# Mutating a minibinder against Cas2

The starting design was a helical minibinder of 63 residues, modelled against the CRISPR-associated endoribonuclease Cas2 from a Chthonomonadales bacterium.

Target sequence: MIPCPSAPTYIIAYDISDDRQRTRLAKMLLDYGDRIQHSVFEADLSDREAATILTDAEPFIGPTDSLRLYALCASCEDRVRSLGRTGPCDASDLLVV

Starting binder sequence: RRERLLAVLVEMIREGRGEQAYDIFAYLFPNMSEEELQRRFQEALRSGDPEEYLRRLEREYAS

The binder laid its first two helices across the target's strands and adjoining loops. Helix 1 covered target Ile11, Tyr70 and Leu72 and formed a salt bridge with Arg68. The loop after it reached target Ser66 and Arg68, while helix 2 met Tyr14, Ile36, Gln37 and Ser39. Near the binder's N-terminus, a further salt bridge engaged target Glu42.

All structures and binding outcomes here are computational estimates, and none was measured. Each variant was built on the best design so far, the baseline, and compared with it. Mutations always refer to the binder.

## 1. Q20Y + D23T

In helix 2, binder Gln20 hydrogen-bonded to the backbone of target Tyr14, and Asp23 to target Gln37 and Ser39. Predicted affinity fell when both were replaced. The variant could not be placed reliably on the target, so its contacts and the fault of either mutation remained unknown.

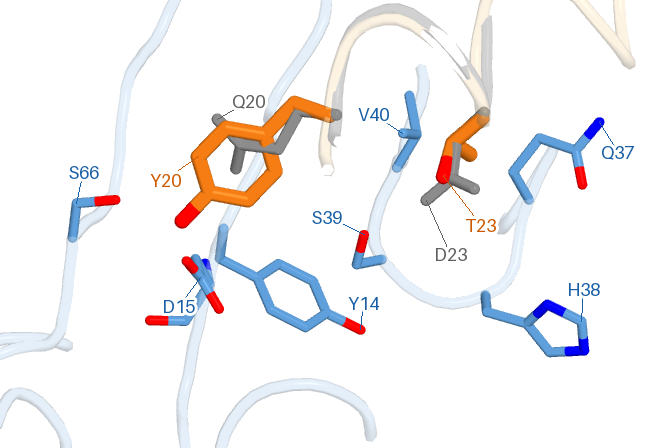
Q20Y + D23T laid onto the baseline pose near target Tyr14, Gln37 and Ser39, with old side chains gray, new ones orange and target residues blue. Dashes in these pictures mark polar contacts in a single prediction; some don't hold up in repeat predictions, and the text doesn't count them.

## 2. R17Q + D23E

Binder Arg17, in the loop, hydrogen-bonded to target Ser66 but lay near the like charge of Arg68. Asp23 met target Gln37 and Ser39. This pair raised predicted affinity and became the baseline.

The pose shifted. Gln17 gave up the Ser66 bond but still touched Arg68, while the longer Glu23 reached target Val40 and the Ser39 backbone. Relief of charge repulsion and better reach could both have helped.

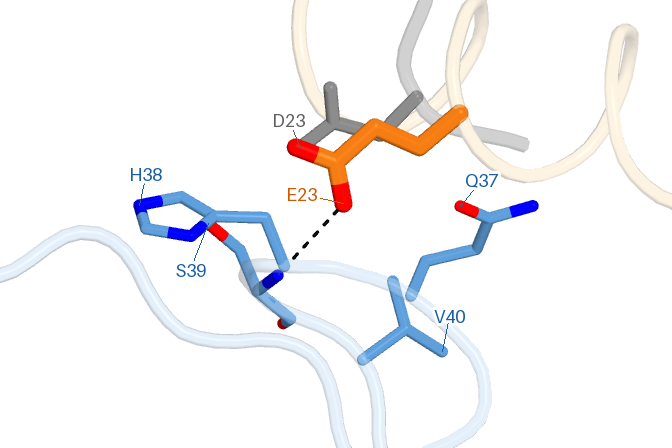
D23E beside target Gln37, His38, Ser39 and Val40.

## 3. R4Q + Q17M

Binder Arg4, in helix 1, bonded to the backbone of target Leu72 and touched Leu72, Cys73 and Ala74. Gln17 rested against target Arg68. Predicted affinity rose again, and both mutations were kept.

Gln4 retained only the Leu72 interactions, but Met17 spread across target Ala13, Tyr14, Asp15 and Arg68. Its flexible, nonpolar side chain plausibly filled this patch better, although it was not tested alone.

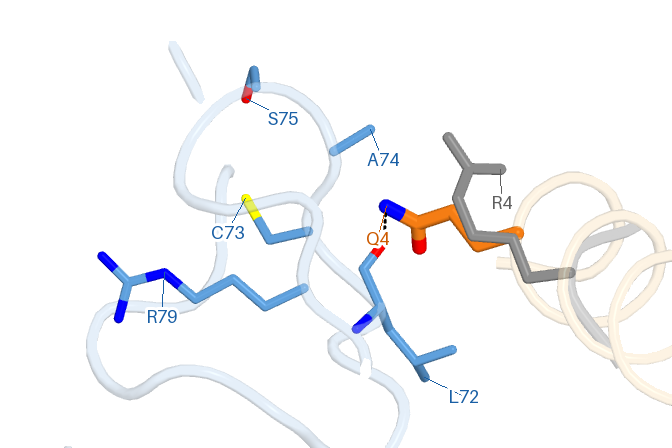
R4Q next to target Leu72, Cys73 and Ala74.

## 4. L5M + E15D + F25L

In helix 1, binder Leu5 touched target Ile11 and Leu72, and Glu15 formed a salt bridge with Arg68 and a hydrogen bond with Tyr70. Phe25, in helix 2, had no lasting target contact. With higher predicted affinity, this variant became the baseline.

Met5 and Asp15 kept their predecessors' partners, and Leu25 stayed off the interface. Binder Gln20 newly touched target Ser39, but the contacts offered no clear explanation.

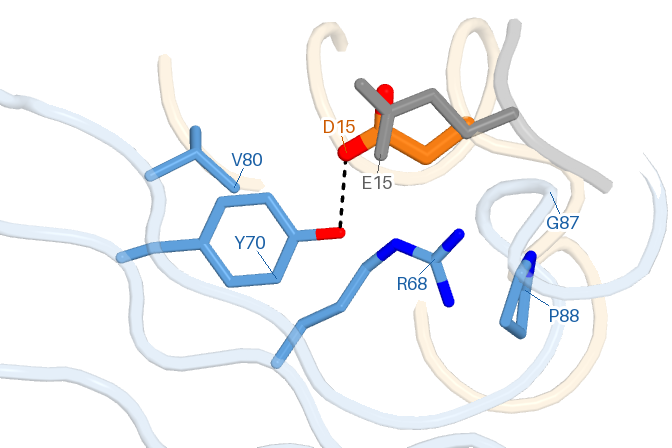
E15D with target Arg68 and Tyr70.

## 5. M12F + E23F

Binder Met12, in helix 1, lay against target Tyr70, while Glu23 hydrogen-bonded to Gln37 and to both the side chain and backbone of Ser39. Predicted affinity fell sharply with the two phenylalanines.

Phe12 added contact with target Ile11 and Ala13, but Phe23 lost the hydrogen bonds, and the binder loop gave up some contacts. Added nonpolar bulk apparently could not replace the polar attachment, and may have crowded its neighbours.

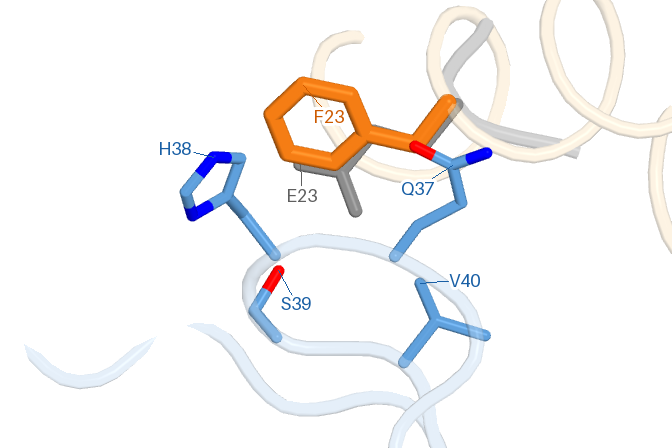
E23F against target Gln37, His38 and Val40.

## 6. Q4F + E23D

Binder Gln4 bonded to the backbone of target Leu72, and Glu23 spanned Gln37, Ser39 and Val40. The variant had lower predicted affinity.

Phe4 touched target Leu72 and Ala74 without a hydrogen bond. Asp23 held only Gln37, suggesting that the shorter acid reached Ser39 less well, though the two effects were not separated.

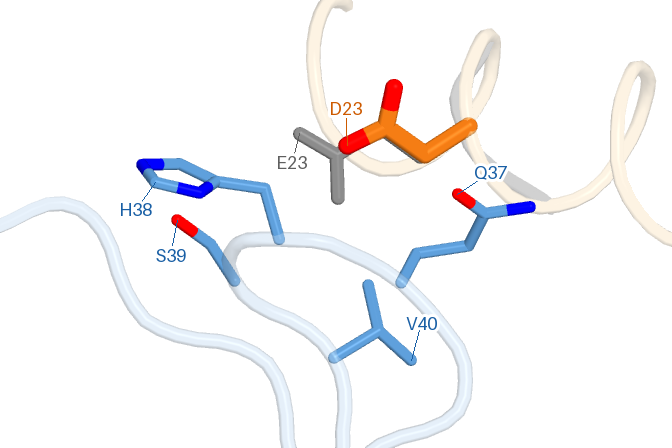
E23D near target Gln37, Ser39 and Val40.

## 7. D15F + M17Y

Binder Asp15 paired with target Arg68 and Tyr70, while Met17 covered Ala13, Tyr14, Asp15, Ser66 and Arg68 on the target. Predicted affinity dropped.

Tyr17 retained most of that coverage and added hydrogen bonds to Ser66. Phe15 made just a backbone hydrogen bond with Arg68. Losing the salt bridge and the Tyr70 bond probably outweighed anything the tyrosine supplied.

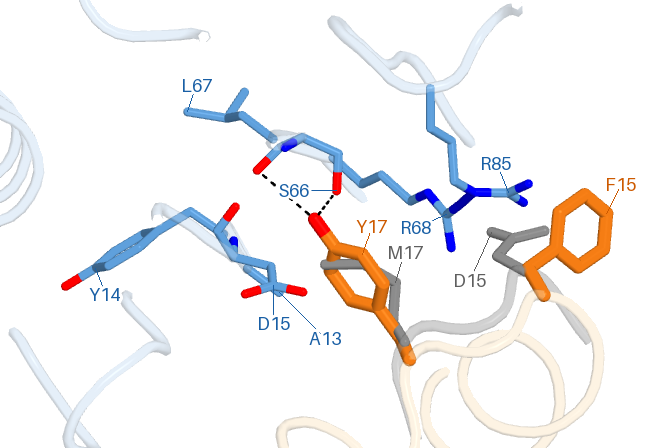
D15F + M17Y around target Tyr14, Ser66 and Arg68.

## 8. V8K + Q20K

Binder Val8, in helix 1, sat among target Ile11, Tyr70 and Leu72. Gln20 touched Ala13 and Ser39 and bonded to the Tyr14 backbone. Predicted affinity was far lower with the lysines.

No dependable binding arrangement emerged. Burying a charge in the hydrophobic patch at position 8 would be costly, but Lys20 may also have been responsible.

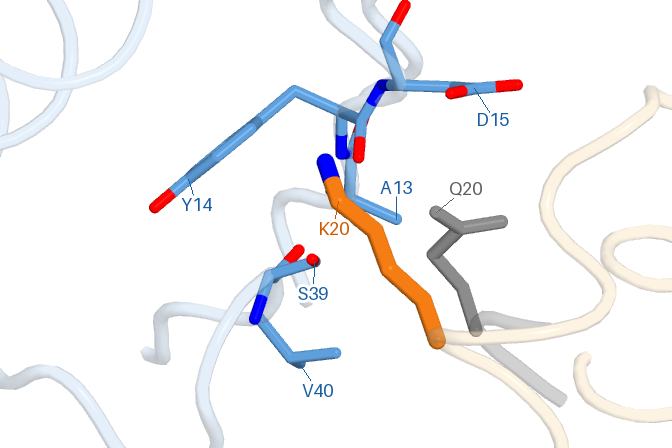
Q20K laid onto the baseline pose near target Ala13, Tyr14 and Ser39.

## 9. E11D + D15A + Y27S

Binder Glu11, in helix 1, touched target Tyr70, and Asp15 engaged Arg68 and Tyr70. Tyr27, in helix 2, covered target Ile36 and Gln37. Together, the mutations lowered predicted affinity.

Asp11 took over the salt bridge and hydrogen bond that Ala15 could not make, while Ser27 only grazed Gln37. Either the relocated acid was an imperfect substitute or lost packing, at position 27 and elsewhere, outweighed it.

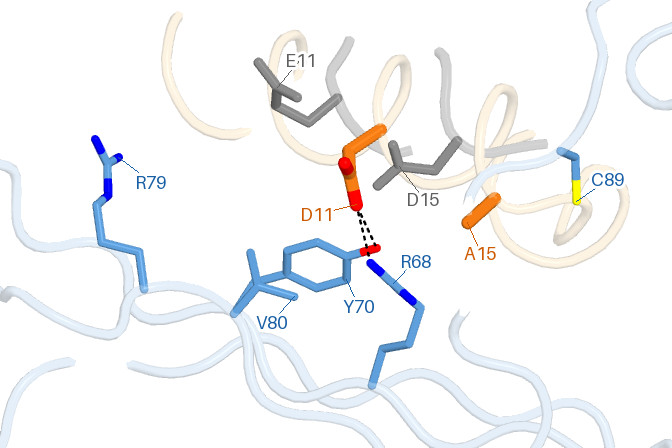
E11D + D15A beside target Arg68 and Tyr70.

## 10. Q20P + S63N

Binder Gln20 met target Ala13, Ser39 and the Tyr14 backbone, whereas the C-terminal Ser63 had no regular partner. Predicted affinity was essentially unchanged, and the baseline stayed.

Pro20 touched only Ala13, and Asn63 remained away from the target. The hydrogen bond to Tyr14 therefore seemed dispensable, at least with a compact replacement.

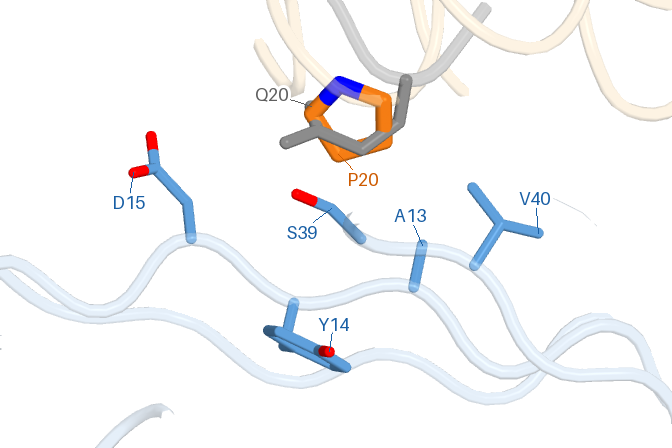
Q20P near target Ala13, Tyr14 and Ser39.

## 11. V8Y + E23D + Y27I

Binder Val8 nestled against target Ile11, Tyr70 and Leu72, Glu23 spanned Gln37, Ser39 and Val40, and Tyr27 covered Ile36 and Gln37. Predicted affinity declined.

Tyr8 left Ile11, reached target Asp78 and Val80, and bonded to the Ala71 backbone. Binder Glu11 and Asp15 lost their hold on Tyr70, and Glu11 neared the like-charged Asp78. Asp23 kept only part of the hydrogen bonding, while Ile27 preserved both partners. The large ring may have disturbed helix 1, with the shortened acid adding to the cost.

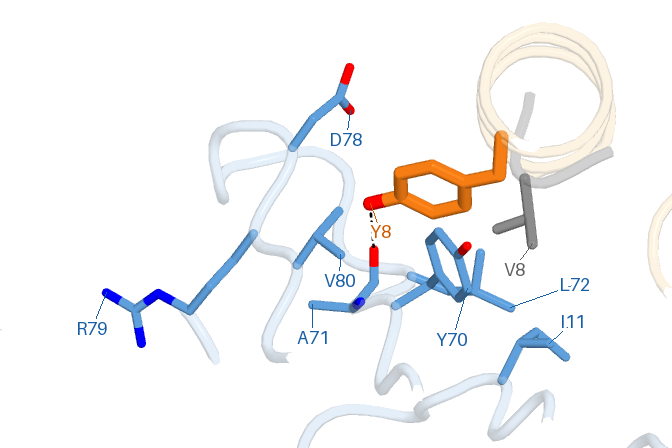
V8Y among target Tyr70, Ala71, Leu72, Asp78 and Val80.

## 12. Q20Y + E23R

Binder Gln20 bonded to the backbone of target Tyr14, and Glu23 to Gln37 and Ser39. Predicted affinity was lower for this pair.

Tyr20 preserved the Tyr14 bond, but Arg23 exchanged the glutamate's bonds for one to the target His38 backbone. Binder Met17 also withdrew from target Ala13, Tyr14 and Asp15. Both the charge reversal and crowding by the tyrosine were plausible causes.

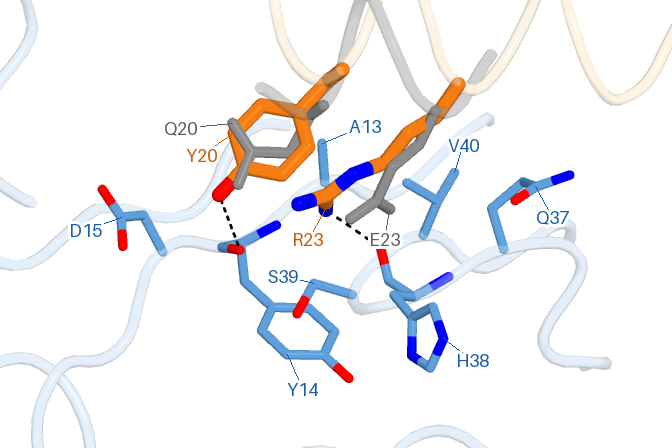
Q20Y + E23R near target Tyr14, Gln37, His38 and Ser39.

## 13. A7Q + Y27V

Binder Ala7, in helix 1, just brushed target Arg79, and Tyr27 lay over Ile36 and Gln37. Predicted affinity held about level, leaving the baseline in place.

Gln7 remained marginal, and Val27 kept Gln37 but lost Ile36. An aromatic ring thus appeared unnecessary at position 27.

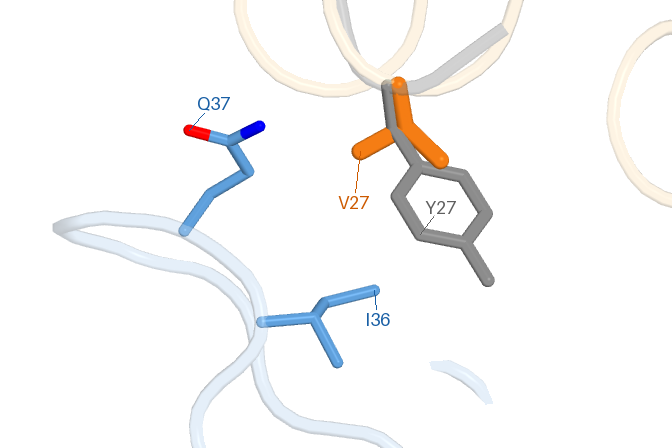
Y27V beside target Ile36 and Gln37, with the old binder laid onto the new pose.

## 14. R1H + Q20R + E23L

Binder Arg1 formed a salt bridge with target Glu42, while Gln20 and Glu23 supplied hydrogen bonds to Tyr14, Gln37 and Ser39. Predicted affinity fell steeply.

The modelled placement was too uncertain to yield contacts. Leucine cannot make the glutamate's side-chain hydrogen bonds, and arginine adds bulk and charge at position 20, but no single mutation could be blamed.

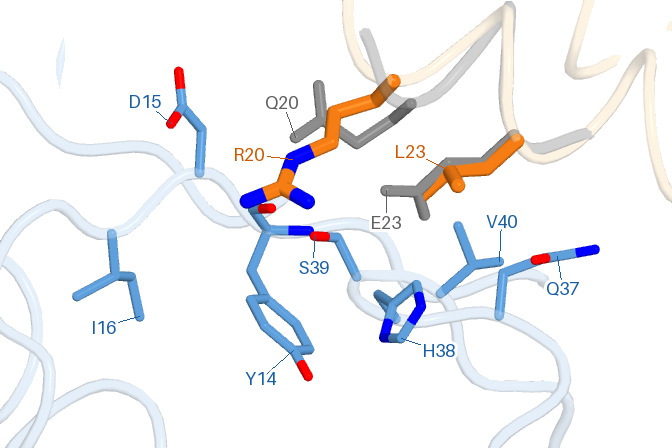
Q20R + E23L laid onto the baseline pose near target Tyr14, Gln37 and Ser39.

## 15. Q4L + I24V

Binder Gln4 touched target Leu72 and bonded to its backbone. Ile24, in helix 2, contacted target Val40. There was little change in predicted affinity, and neither mutation was adopted here.

Leu4 traded the hydrogen bond for contact with Cys73 and Ala74, and Val24 still met Val40. Extra packing may have balanced the lost bond.

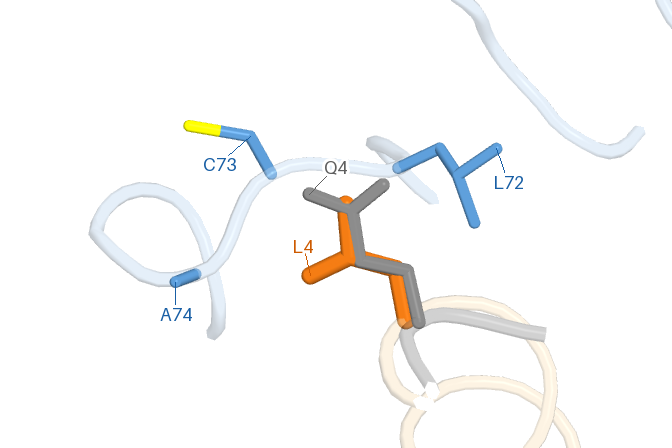
Q4L alongside target Leu72, Cys73 and Ala74.

## 16. V8P + I24V

Binder Val8 touched target Ile11, Tyr70 and Leu72, and Ile24 touched Val40. Predicted affinity rose, making this variant the baseline.

Pro8 kept Tyr70 and Leu72, while binder Met12 gained Ile11 and Ala13. Since I24V also appeared in the preceding, neutral variant, proline was the likelier contributor. It usually strains a helix, but here its compact ring may have let Met12 settle closer to the target.

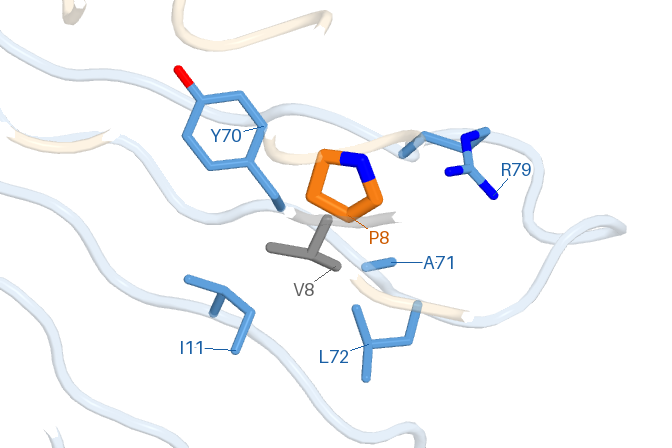
V8P near target Ile11, Tyr70 and Leu72.

## 17. E11Q + A44L + E51L

Binder Glu11 leaned on target Tyr70. Ala44, in helix 3, and Glu51, in helix 4, made no consistent target contact. Predicted affinity was higher, and all three mutations were carried forward.

Gln11 still touched Tyr70, and both leucines stayed outside the interface, so the contacts did not explain the gain. An effect of charge or of the binder's own packing was possible.

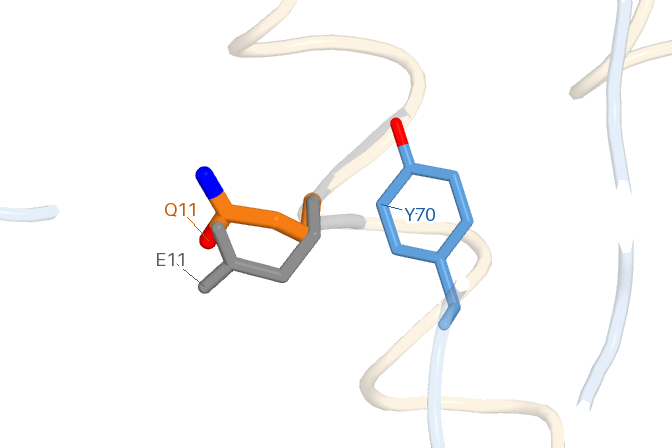
E11Q beside target Tyr70, with the old binder laid onto the new pose.

## 18. M12Y + D15Q + P50F

Binder Met12 fitted against target Ile11, Ala13 and Tyr70, and Asp15 engaged Arg68 and Tyr70. Pro50, in helix 4, lay off the interface. A large fall in predicted affinity followed.

The variant found no trustworthy position on the target. Crowding at position 12 and loss of the salt bridge would fit earlier results, although P50F could also have disturbed the fold.

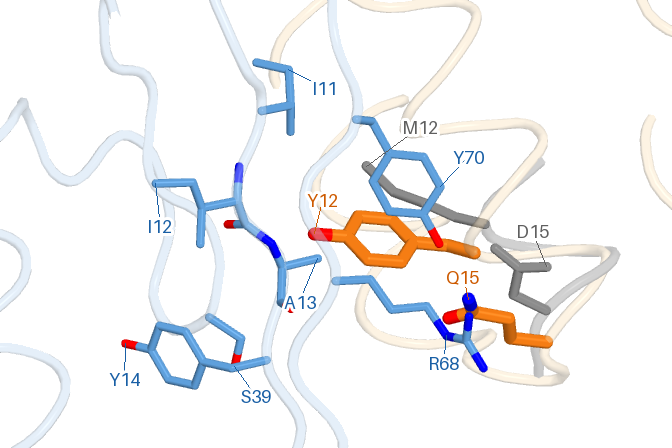
M12Y + D15Q laid onto the baseline pose near target Ile11, Ala13, Arg68 and Tyr70.

## The final design

Variant 17 was the best overall, with a confidently modelled interface and far higher predicted affinity than the start. It carried R4Q + L5M + V8P + E11Q + E15D + R17M + D23E + I24V + F25L + A44L + E51L.

Final binder sequence: RREQMLAPLVQMIRDGMGEQAYEVLAYLFPNMSEEELQRRFQELLRSGDPLEYLRRLEREYAS

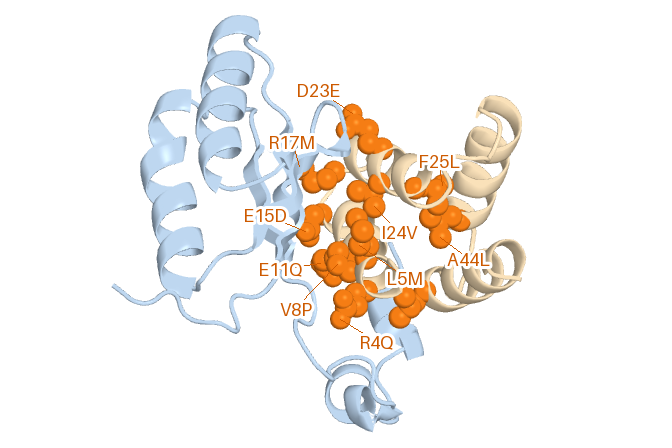
The final complex, with the target pale blue, the binder pale orange and side chains that differ from the start shown as orange spheres.

## What the predictions favored

Because mutations came in groups, these preferences are inferences. Over target Ile11, Ala13, Tyr70 and Leu72, the predictions favored nonpolar side chains of modest bulk: binder Met5, Pro8 and Met12. In the loop, they favored Met17, which lay across target residues 13 to 15, Ser66 and Arg68 without placing a positive charge there.

Two acids appeared to anchor the interface. Binder Asp15 paired with target Arg68 and Tyr70, and Glu23 had the length to hydrogen-bond with Ser39 while lying against Gln37 and Val40. Every variant that replaced either had lower predicted affinity.

Other binder positions were more forgiving. Position 4 accepted glutamine or leucine, 20 glutamine or proline, 24 isoleucine or valine, and 27 tyrosine or valine, while neutral Gln11 sufficed against target Tyr70. The changes to avoid, judging by the predictions, were aromatic rings at 8 or 12, lysine at 8, large or positive residues at 20, and loss of the acid at 15 or the glutamate at 23.